The target was the U6 snRNA-associated Sm-like protein LSm6: MSLRKQTPSDFLKQIIGRPVVVKLNSGVDYRGVLACLDGYMNIALEQTEEYVNGQLKNKYGDAFIRGNNVLYISTQKRRM

The starting binder was a nanobody: QVQLQESGGGLVQAGGSLRLSCAASGNLAILKILGWYRQAPGKEREFVAAIIGDRLPVYADSVKGRFTISRDNAKNTVYLQMNSLKPEDTAVYYCASLDKDYWGQGTQVTVSS

Folding the sequences together gives this model.
């Protein structure tokens, strides 16, 4: 049972530092740890991997992604 | 004063679809982050989906590919299209403003097997 009052903005706090998939309009996926997401659609990832057609194509450290190129973001279940 | 009103909940069989609506009124001329949460009986409220600005969707992994969030800026309304519904999607669904920290009143979605 949750006795703490949970606010909608707690969502943003909970997803910073979590693994996410950023799907681009081009069909490319970036997988990484979410470092920044703001109301202006600025996205920063750490430990970023680029996937094309399900295949790992590149690894980056930090990446900045403008939301204009993004189809969606999803949270990612914990990897083993 | 800000008000969020959900509609579109109901009873549906597994595999079915529902579309939830969330109309925002009052001093909500500019809302940057709107979203949906859900709470099943005996469970904590969980994030479902959000739309950032007028176009960037964010989904929980459990609903990705089945649910689609969208926004109609002219009507200041956010939609959650729920397809391929499962019994585990049964919950009260809450619309929320994530940037203003308001909850809606909730709408019940029941998915029967």
């Amino acid at each position: 049972m949750s006795l703490r009052k949970q606010t909608p903005s707690d969502f943003l706090k909970q997803i910073i530092g979590r693994p996410v998939v950023v799907k681009l309009n081009s069909g490319v996926d970036y997988r990484g740890v979410l470092a920044c997401l703001d109301g202006y659609m600025n996205i920063a990832l750490e430990q970023t991997e680029e996937y094309v057609n399900g295949q790992l194509k590149n690894k980056y450290g930090d990446a900045f992604i403008r939301g204009n190129n993004v189809l969606y973001i999803s949270t990612q279940k914990r990897r083993m | 004063q800000v008000q969020l009103q959900e509609s579109g909940g109901g009873l549906v069989q597994a595999g079915g679809s529902l579309r939830l609506s969330c109309a925002a009124s009052g001093n909500l001329a500019i809302l940057k982050i709107l979203g949906w949460y859900r709470q099943a009986p005996g469970k904590e409220r969980e994030f479902v989906a959000a739309i950032i600005g007028d176009r960037l969707p964010v989904y929980a992994d459990s609903v990705k590919g089945r649910f689609t969030i969208s926004r109609d800026n002219a009507k200041n309304t956010v939609y959650l299209q729920m397809n391929s519904l499962k019994p585990e999607d049964t919950a009260v669904y809450y619309c929320a403003s994530l940037d203003k920290d308001y909850w809606g009143q909730g709408t019940q979605v029941t998915v029967s097997s």

The modelled site had two neighbouring parts. A target helix bearing Pro8, Ser9 and Phe11 met the nanobody's CDR3 and framework. Beside it, target strands bearing Leu37, Met41, Ile43 and Leu71 to Thr75 met CDR2, while CDR1 lay over target Gly39 and Tyr40. Residues are numbered sequentially along each chain, without an antibody numbering scheme.

All structures and outcomes here were computed, not measured. Each mutant was built on, and compared with, the current lead, meaning the best design up to that point.

## Mutant 1: Leu56 and Tyr102

Given glutamine in place of Leu56 and alanine in place of Tyr102, the model expected greatly diminished binding. In CDR2, Leu56 had rested against target Met41, Ile43, Val70 and Ile73, whereas Tyr102 of CDR3 had only grazed target Pro8. The mutant could not be placed reliably on the target. A polar amide would plausibly suit that hydrophobic patch poorly, although the two mutations were not separated.

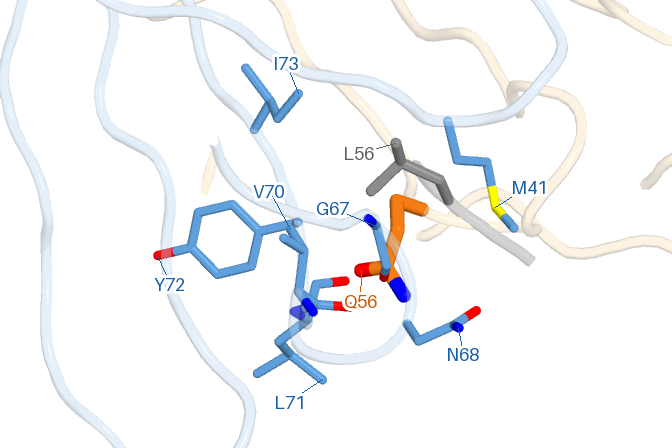
Glutamine in place of Leu56, overlaid on the earlier pose, with the old side chain gray, the new one orange and target residues including Met41, Val70 and Ile73 blue. Dashes in these pictures mark polar contacts in a single prediction; the text follows the consensus of the predictions, so the two can differ.

## Mutant 2: Pro57

With isoleucine in place of Pro57, the binder ended up far worse in predicted binding. This CDR2 proline had lain against target Leu71 and Tyr72 and made a backbone hydrogen bond with Ile73. No dependable pose emerged for the mutant. Proline restricts its own backbone, and may have held this segment in shape to pair with the target strand.

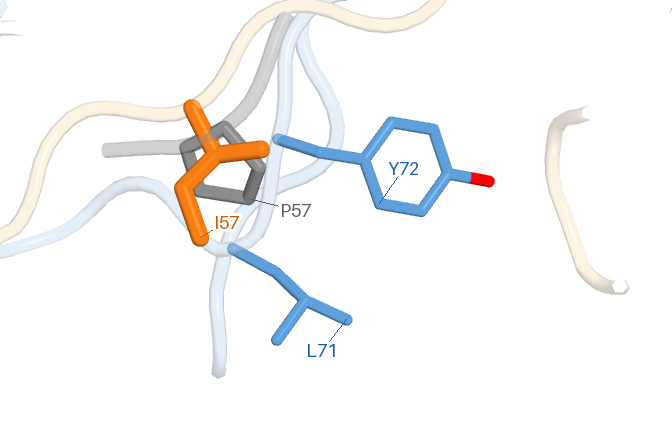
Isoleucine in place of Pro57, with target Leu71 and Tyr72.

## Mutant 3: Pro57

Relative to the current lead, tyrosine in place of Pro57 made the predicted interaction much weaker. An aromatic ring might in principle have stacked on target Tyr72, but the model found no convincing arrangement. Added surface apparently could not replace proline's compact, rigid ring.

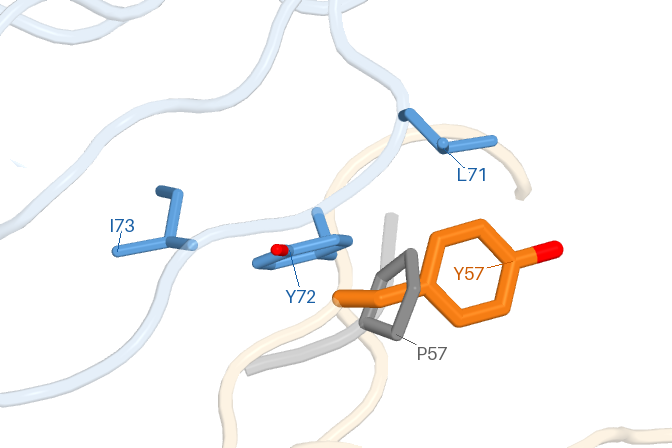
Tyrosine in place of Pro57, overlaid on the earlier pose near target Leu71, Tyr72 and Ile73.

## Mutant 4: Tyr102

After leucine was put in place of Tyr102, the computed affinity was about the same. Both side chains merely brushed target Pro8, which suggested that the aromatic ring and its hydroxyl had contributed little. The starting design remained the lead.

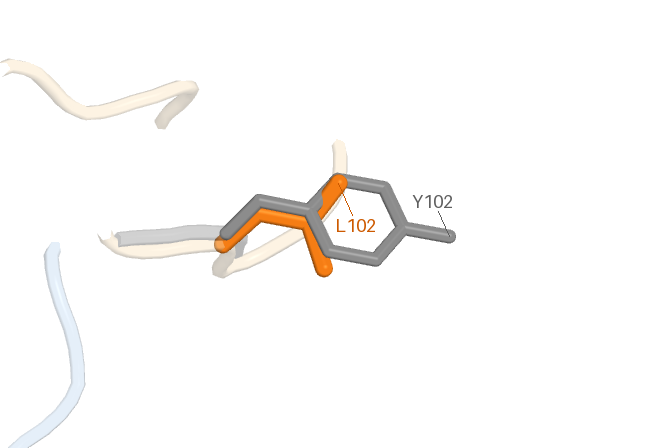
Leucine in place of Tyr102, with no target residue near enough to be drawn.

## Mutant 5: Pro57

The mutant with valine in place of Pro57 was predicted to bind far less strongly than the current lead. Valine is close to proline in size and is common in strands, yet this complex too was left unresolved. Bulk alone therefore seemed an unlikely explanation, and the ring's shape or backbone constraint a better one.

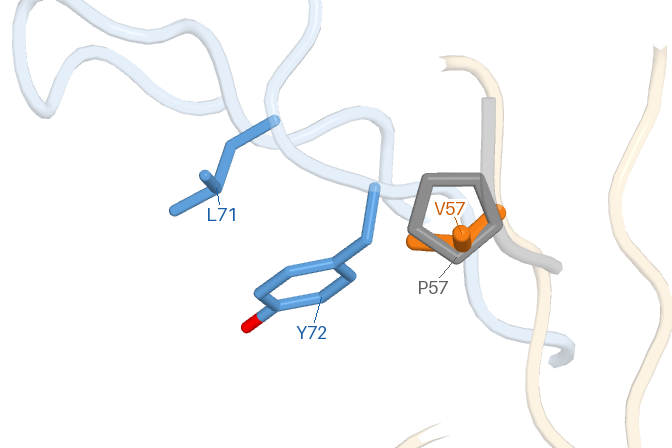
Valine in place of Pro57, overlaid on the earlier pose beside target Leu71 and Tyr72.

## Mutant 6: Pro57 and Val58

For asparagine in place of both Pro57 and Val58, predicted binding was much lower. Val58 had leaned on target Ile73, so the mutations put polar groups where nonpolar ones had met the strand. No trustworthy pose resulted. Since losing the proline had been enough before, this revealed little about position 58.

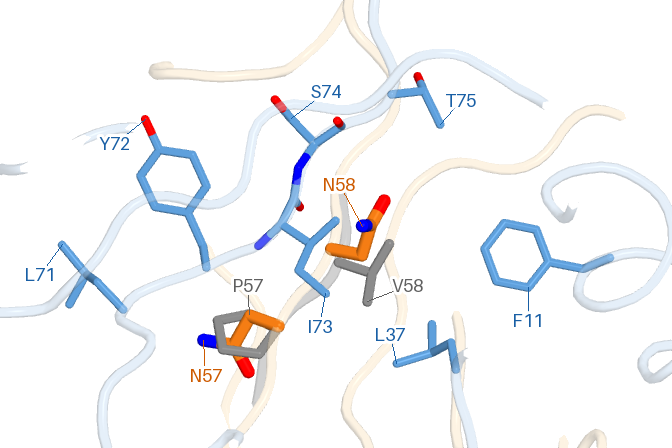
Asparagines in place of Pro57 and Val58, overlaid on the earlier pose near target Leu37 and Leu71 to Thr75.

## Mutant 7: Ile33 and Tyr102

Given tryptophan in place of Ile33 and serine in place of Tyr102, the model expected improved binding. In CDR1, Ile33 had reached only target Gly39. The broad indole kept that contact and extended to Leu12, Leu37 and Asp38, spanning helix and strand. Ser102 stayed marginal, and binder Tyr37 and Asp101 lost their packing against target Pro8.

Glycine leaves room for a flat ring to approach, and the leucines offered nonpolar surface, so the tryptophan was a plausible source of the gain, though it was never tested alone. Both mutations were carried into the new lead.

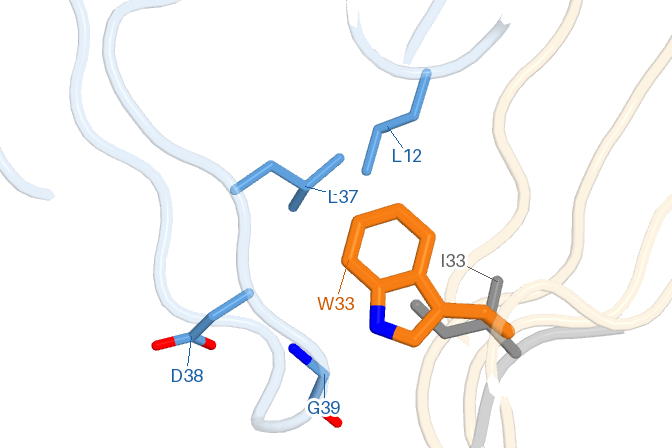
Tryptophan in place of Ile33, with target Leu12, Leu37, Asp38 and Gly39.

## Mutant 8: Arg55

With histidine in place of Arg55, the binder was predicted to bind about as well as before. Either CDR2 side chain lay against target Met41, although binder Ile52 lost contact with target Leu37 in the mutant. Arginine's length and full positive charge seemed dispensable, but with no gain it was retained.

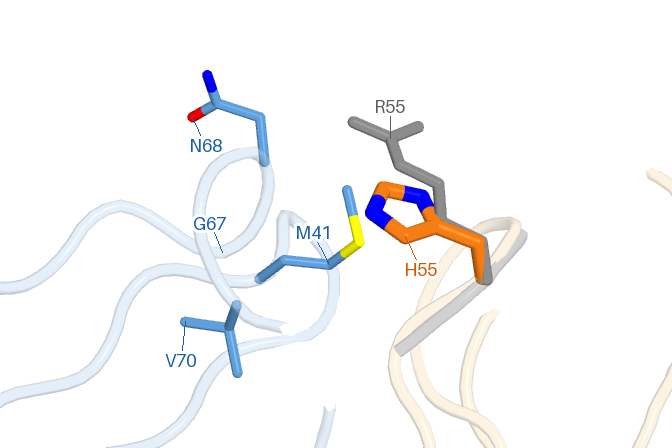
Histidine in place of Arg55, with target Met41, Gly67, Asn68 and Val70.

## Mutant 9: Ser102

Relative to the current lead, aspartate in place of Ser102 made the modelled interaction neither stronger nor weaker. The residue still only skimmed target Pro8, and this peripheral position evidently tolerated a charge. Elsewhere, binder Arg55 gained a hydrogen bond to the backbone of target Val70, without evident benefit. Serine stayed.

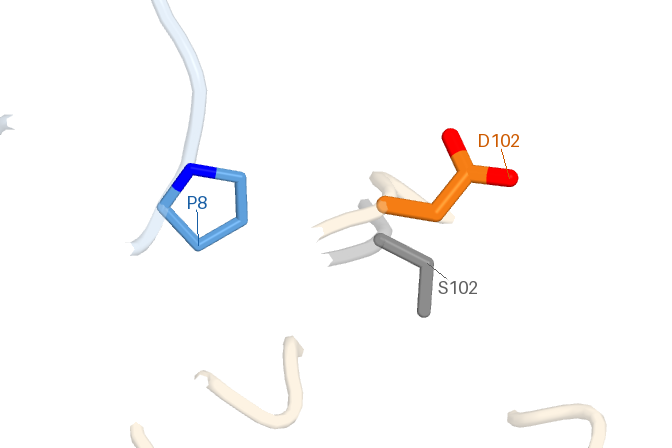
Aspartate in place of Ser102, with target Pro8.

## Mutant 10: Asp101

After glycine was put in place of Asp101, the predicted affinity was far lower. This CDR3 aspartate had touched target Thr7 and formed hydrogen bonds with both the side chain and the backbone of Ser9. Without it, the binder's position became uncertain. A carboxylate is well suited to the exposed backbone amides at the start of a helix, and glycine probably removed that anchor while loosening the loop.

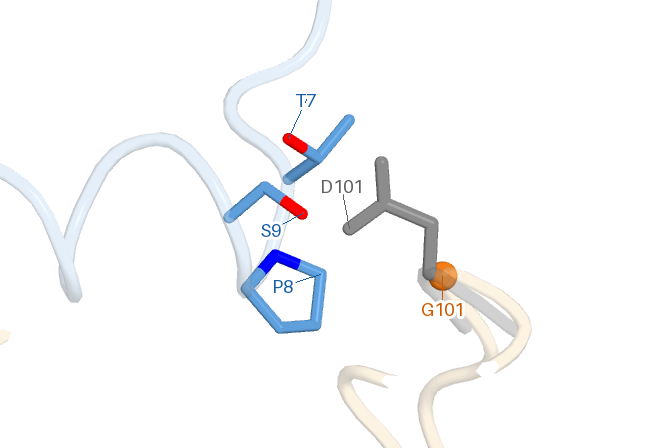
Glycine in place of Asp101, overlaid on the earlier pose near target Thr7, Pro8 and Ser9.

## Mutant 11: Leu56

The mutant with alanine in place of Leu56 was expected to bind much less strongly than the current lead. The leucine had contacted target Met41, Val70 and Ile73, and its removal left no reliable pose. This single mutation isolated the position: a methyl group, though nonpolar, was presumably too short to fill the patch.

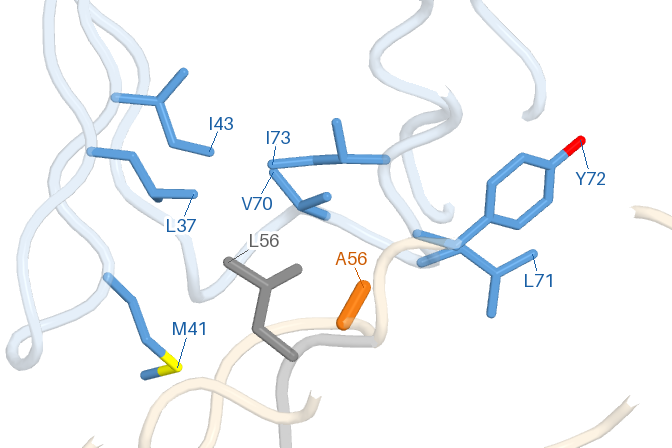
Alanine in place of Leu56, overlaid on the earlier pose near target Met41, Ile43, Val70 and Ile73.

## Mutant 12: Val58

For alanine in place of Val58, computed binding was far lower. Valine had sat firmly against target Ile73, which alanine scarcely reached. The size of the loss suggested that this small hydrophobic contact mattered, perhaps by shielding the neighbouring backbone hydrogen bonds from water.

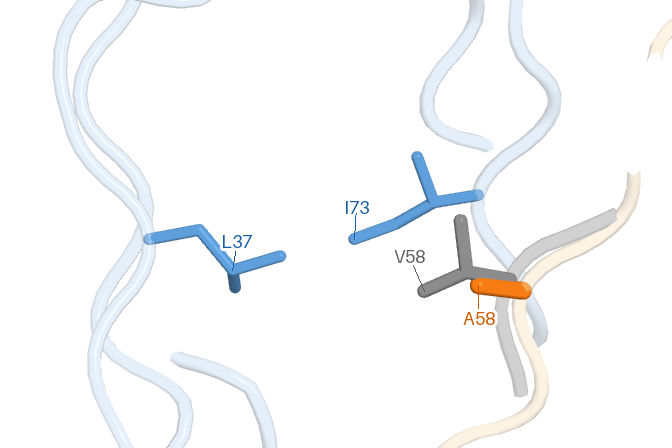
Alanine in place of Val58, with target Leu37 and Ile73.

## Mutant 13: Leu98

Given alanine in place of Leu98, the model expected improved binding. The CDR3 leucine had contacted target Pro8 and Leu12. Alanine gave up Leu12 but kept Pro8, and its backbone gained a hydrogen bond to Ser9. Binder Tyr37 and Asp101 recovered their packing against Pro8, while Ile52 lost target Gly39. The smaller side chain may have let the helix settle closer to CDR3. This mutant became the lead.

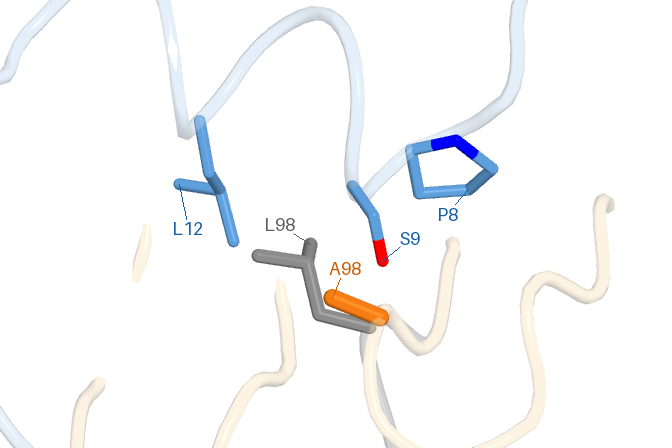
Alanine in place of Leu98, with target Pro8, Ser9 and Leu12.

## Mutant 14: Val58

With alanine in place of Val58, now on the lead carrying Ala98, the binder ended up worse in predicted binding. Contact with target Ile73 again dwindled to almost nothing. The penalty was less severe than before, but the position still appeared to need more than a methyl group.

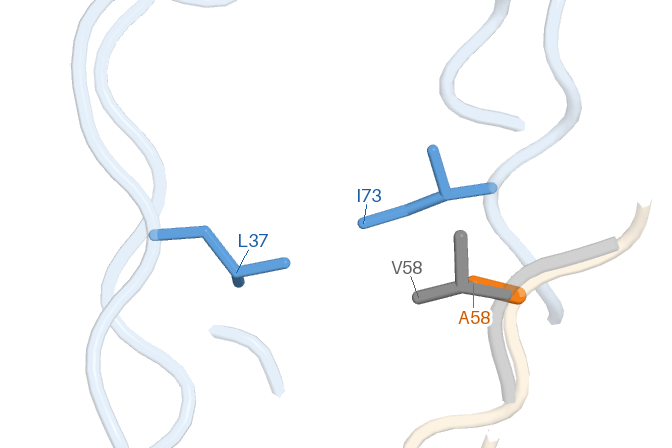
Alanine in place of Val58, with target Leu37 and Ile73.

## Mutant 15: Val58 and Asp101

Relative to the current lead, isoleucine in place of Val58 together with glycine in place of Asp101 made the predicted interaction weaker. Ile58 kept target Ile73 and added Leu37, which binder Ile52 lost. Gly101 hardly reached target Pro8 and gave up Thr7 and the hydrogen bonds to Ser9; the backbone bond from binder Ala98 to Ser9 also disappeared. The glycine had been damaging alone and probably contributed here, leaving the isoleucine's own effect unknown.

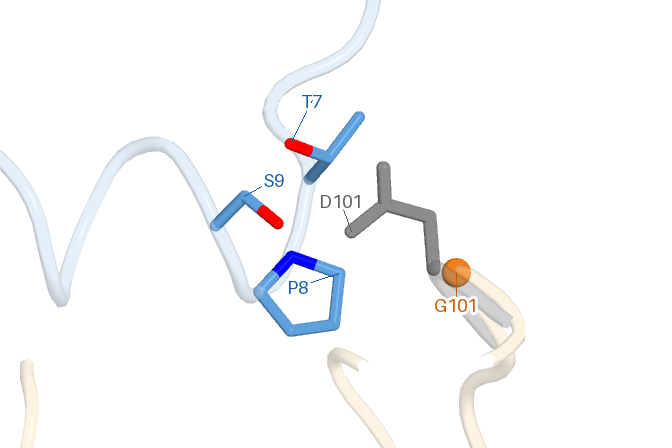
Glycine in place of Asp101, with target Thr7, Pro8 and Ser9.

## Mutant 16: Leu56 and Asp101

After phenylalanine was put in place of Leu56 and leucine in place of Asp101, the computed affinity was much lower. No credible complex was obtained. A rigid ring may have fitted poorly among target Met41, Ile43, Val70 and Ile73, and leucine could not reproduce the carboxylate's hydrogen bonds to Ser9. Either mutation, or both, could have been responsible.

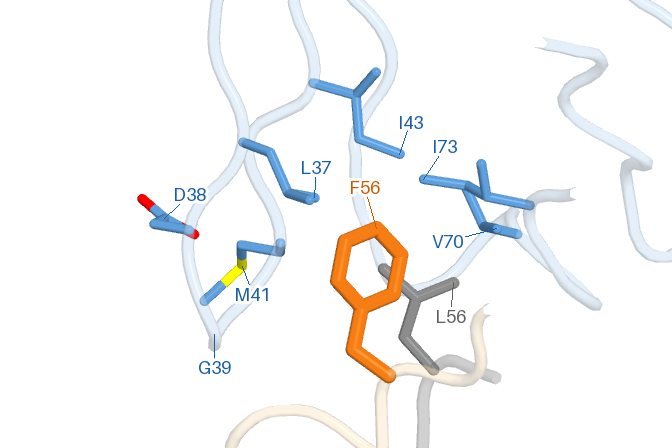
Phenylalanine in place of Leu56, with target residues including Met41, Ile43, Val70 and Ile73.

## Mutant 17: Gly53 and Arg55

The mutant with alanine in place of Gly53 and glutamine in place of Arg55, both in CDR2, was predicted to bind less strongly than the current lead. Gly53 had only grazed target Gly39 and Met41, whereas alanine rested on Met41. Position 55 exchanged target Asn68 for Met41, and binder Ile52 regained Gly39. These contacts did not explain the decline, which could not be assigned to either mutation.

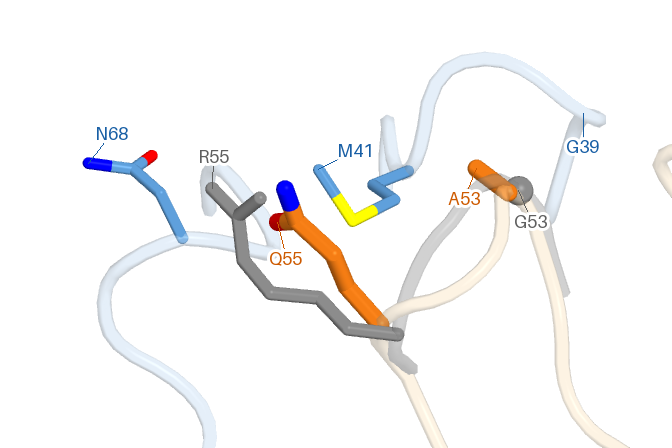
Glutamine in place of Arg55 and alanine in place of Gly53, with target Gly39, Met41 and Asn68.

## Mutant 18: Val58

For leucine in place of Val58, predicted binding was higher. Leucine contacted target Ile73 just as valine had, and the new contact arose elsewhere, between framework Phe47 and target Leu12. The longer side chain may have filled the space more snugly and shifted the fit slightly, consistent with the losses seen for alanine. The mutation was kept.

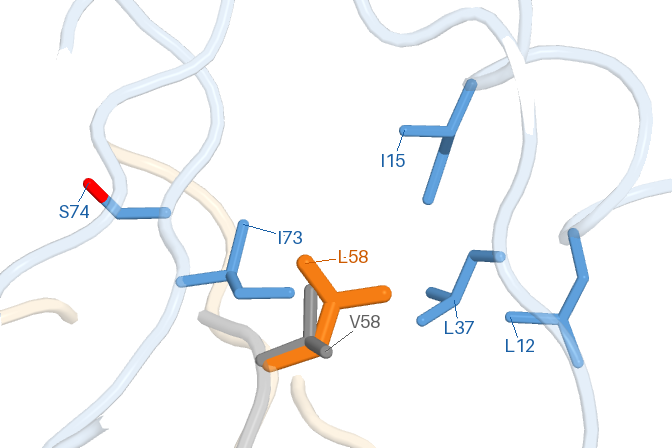
Leucine in place of Val58, with target Leu12, Ile15, Leu37, Ile73 and Ser74.

## The resulting design

This last mutant was the best overall: QVQLQESGGGLVQAGGSLRLSCAASGNLAILKWLGWYRQAPGKEREFVAAIIGDRLPLYADSVKGRFTISRDNAKNTVYLQMNSLKPEDTAVYYCASADKDSWGQGTQVTVSS

It carried tryptophan in place of Ile33, leucine in place of Val58, alanine in place of Leu98 and serine in place of Tyr102. Its interface was modelled with confidence, and its predicted binding was far better than that of the starting design.

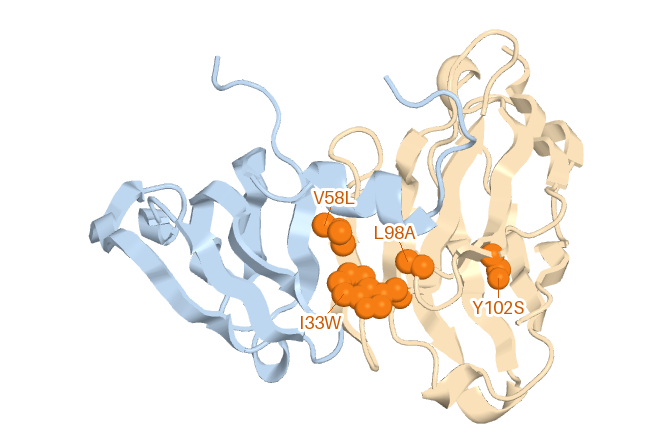
The whole final complex, with the target pale blue, the binder pale orange and side chains that differ from the start as orange spheres.

## What the predictions favored

Along the target strand, the predictions favored a CDR2 whose backbone paired with target Ile73 and Thr75 through binder Pro57 and Tyr59. They called for leucine at 56 to fill the hydrophobic patch, proline at 57, and a substantial aliphatic side chain at 58, preferably leucine, against target Ile73.

At the start of the target helix, they favored aspartate at binder position 101 for hydrogen bonding to Ser9, and a small residue, alanine, at 98. Framework Tyr37, Phe47 and Trp103 also lined the helix, but were never varied. Between helix and strands, the best designs had a broad aromatic side chain at 33, although its separate contribution was not established.

Position 102 tolerated varied chemistry, and 55 accepted histidine. The changes to avoid, on these predictions, were replacing Pro57, shortening the side chain at 56 or 58, and removing the carboxylate at 101.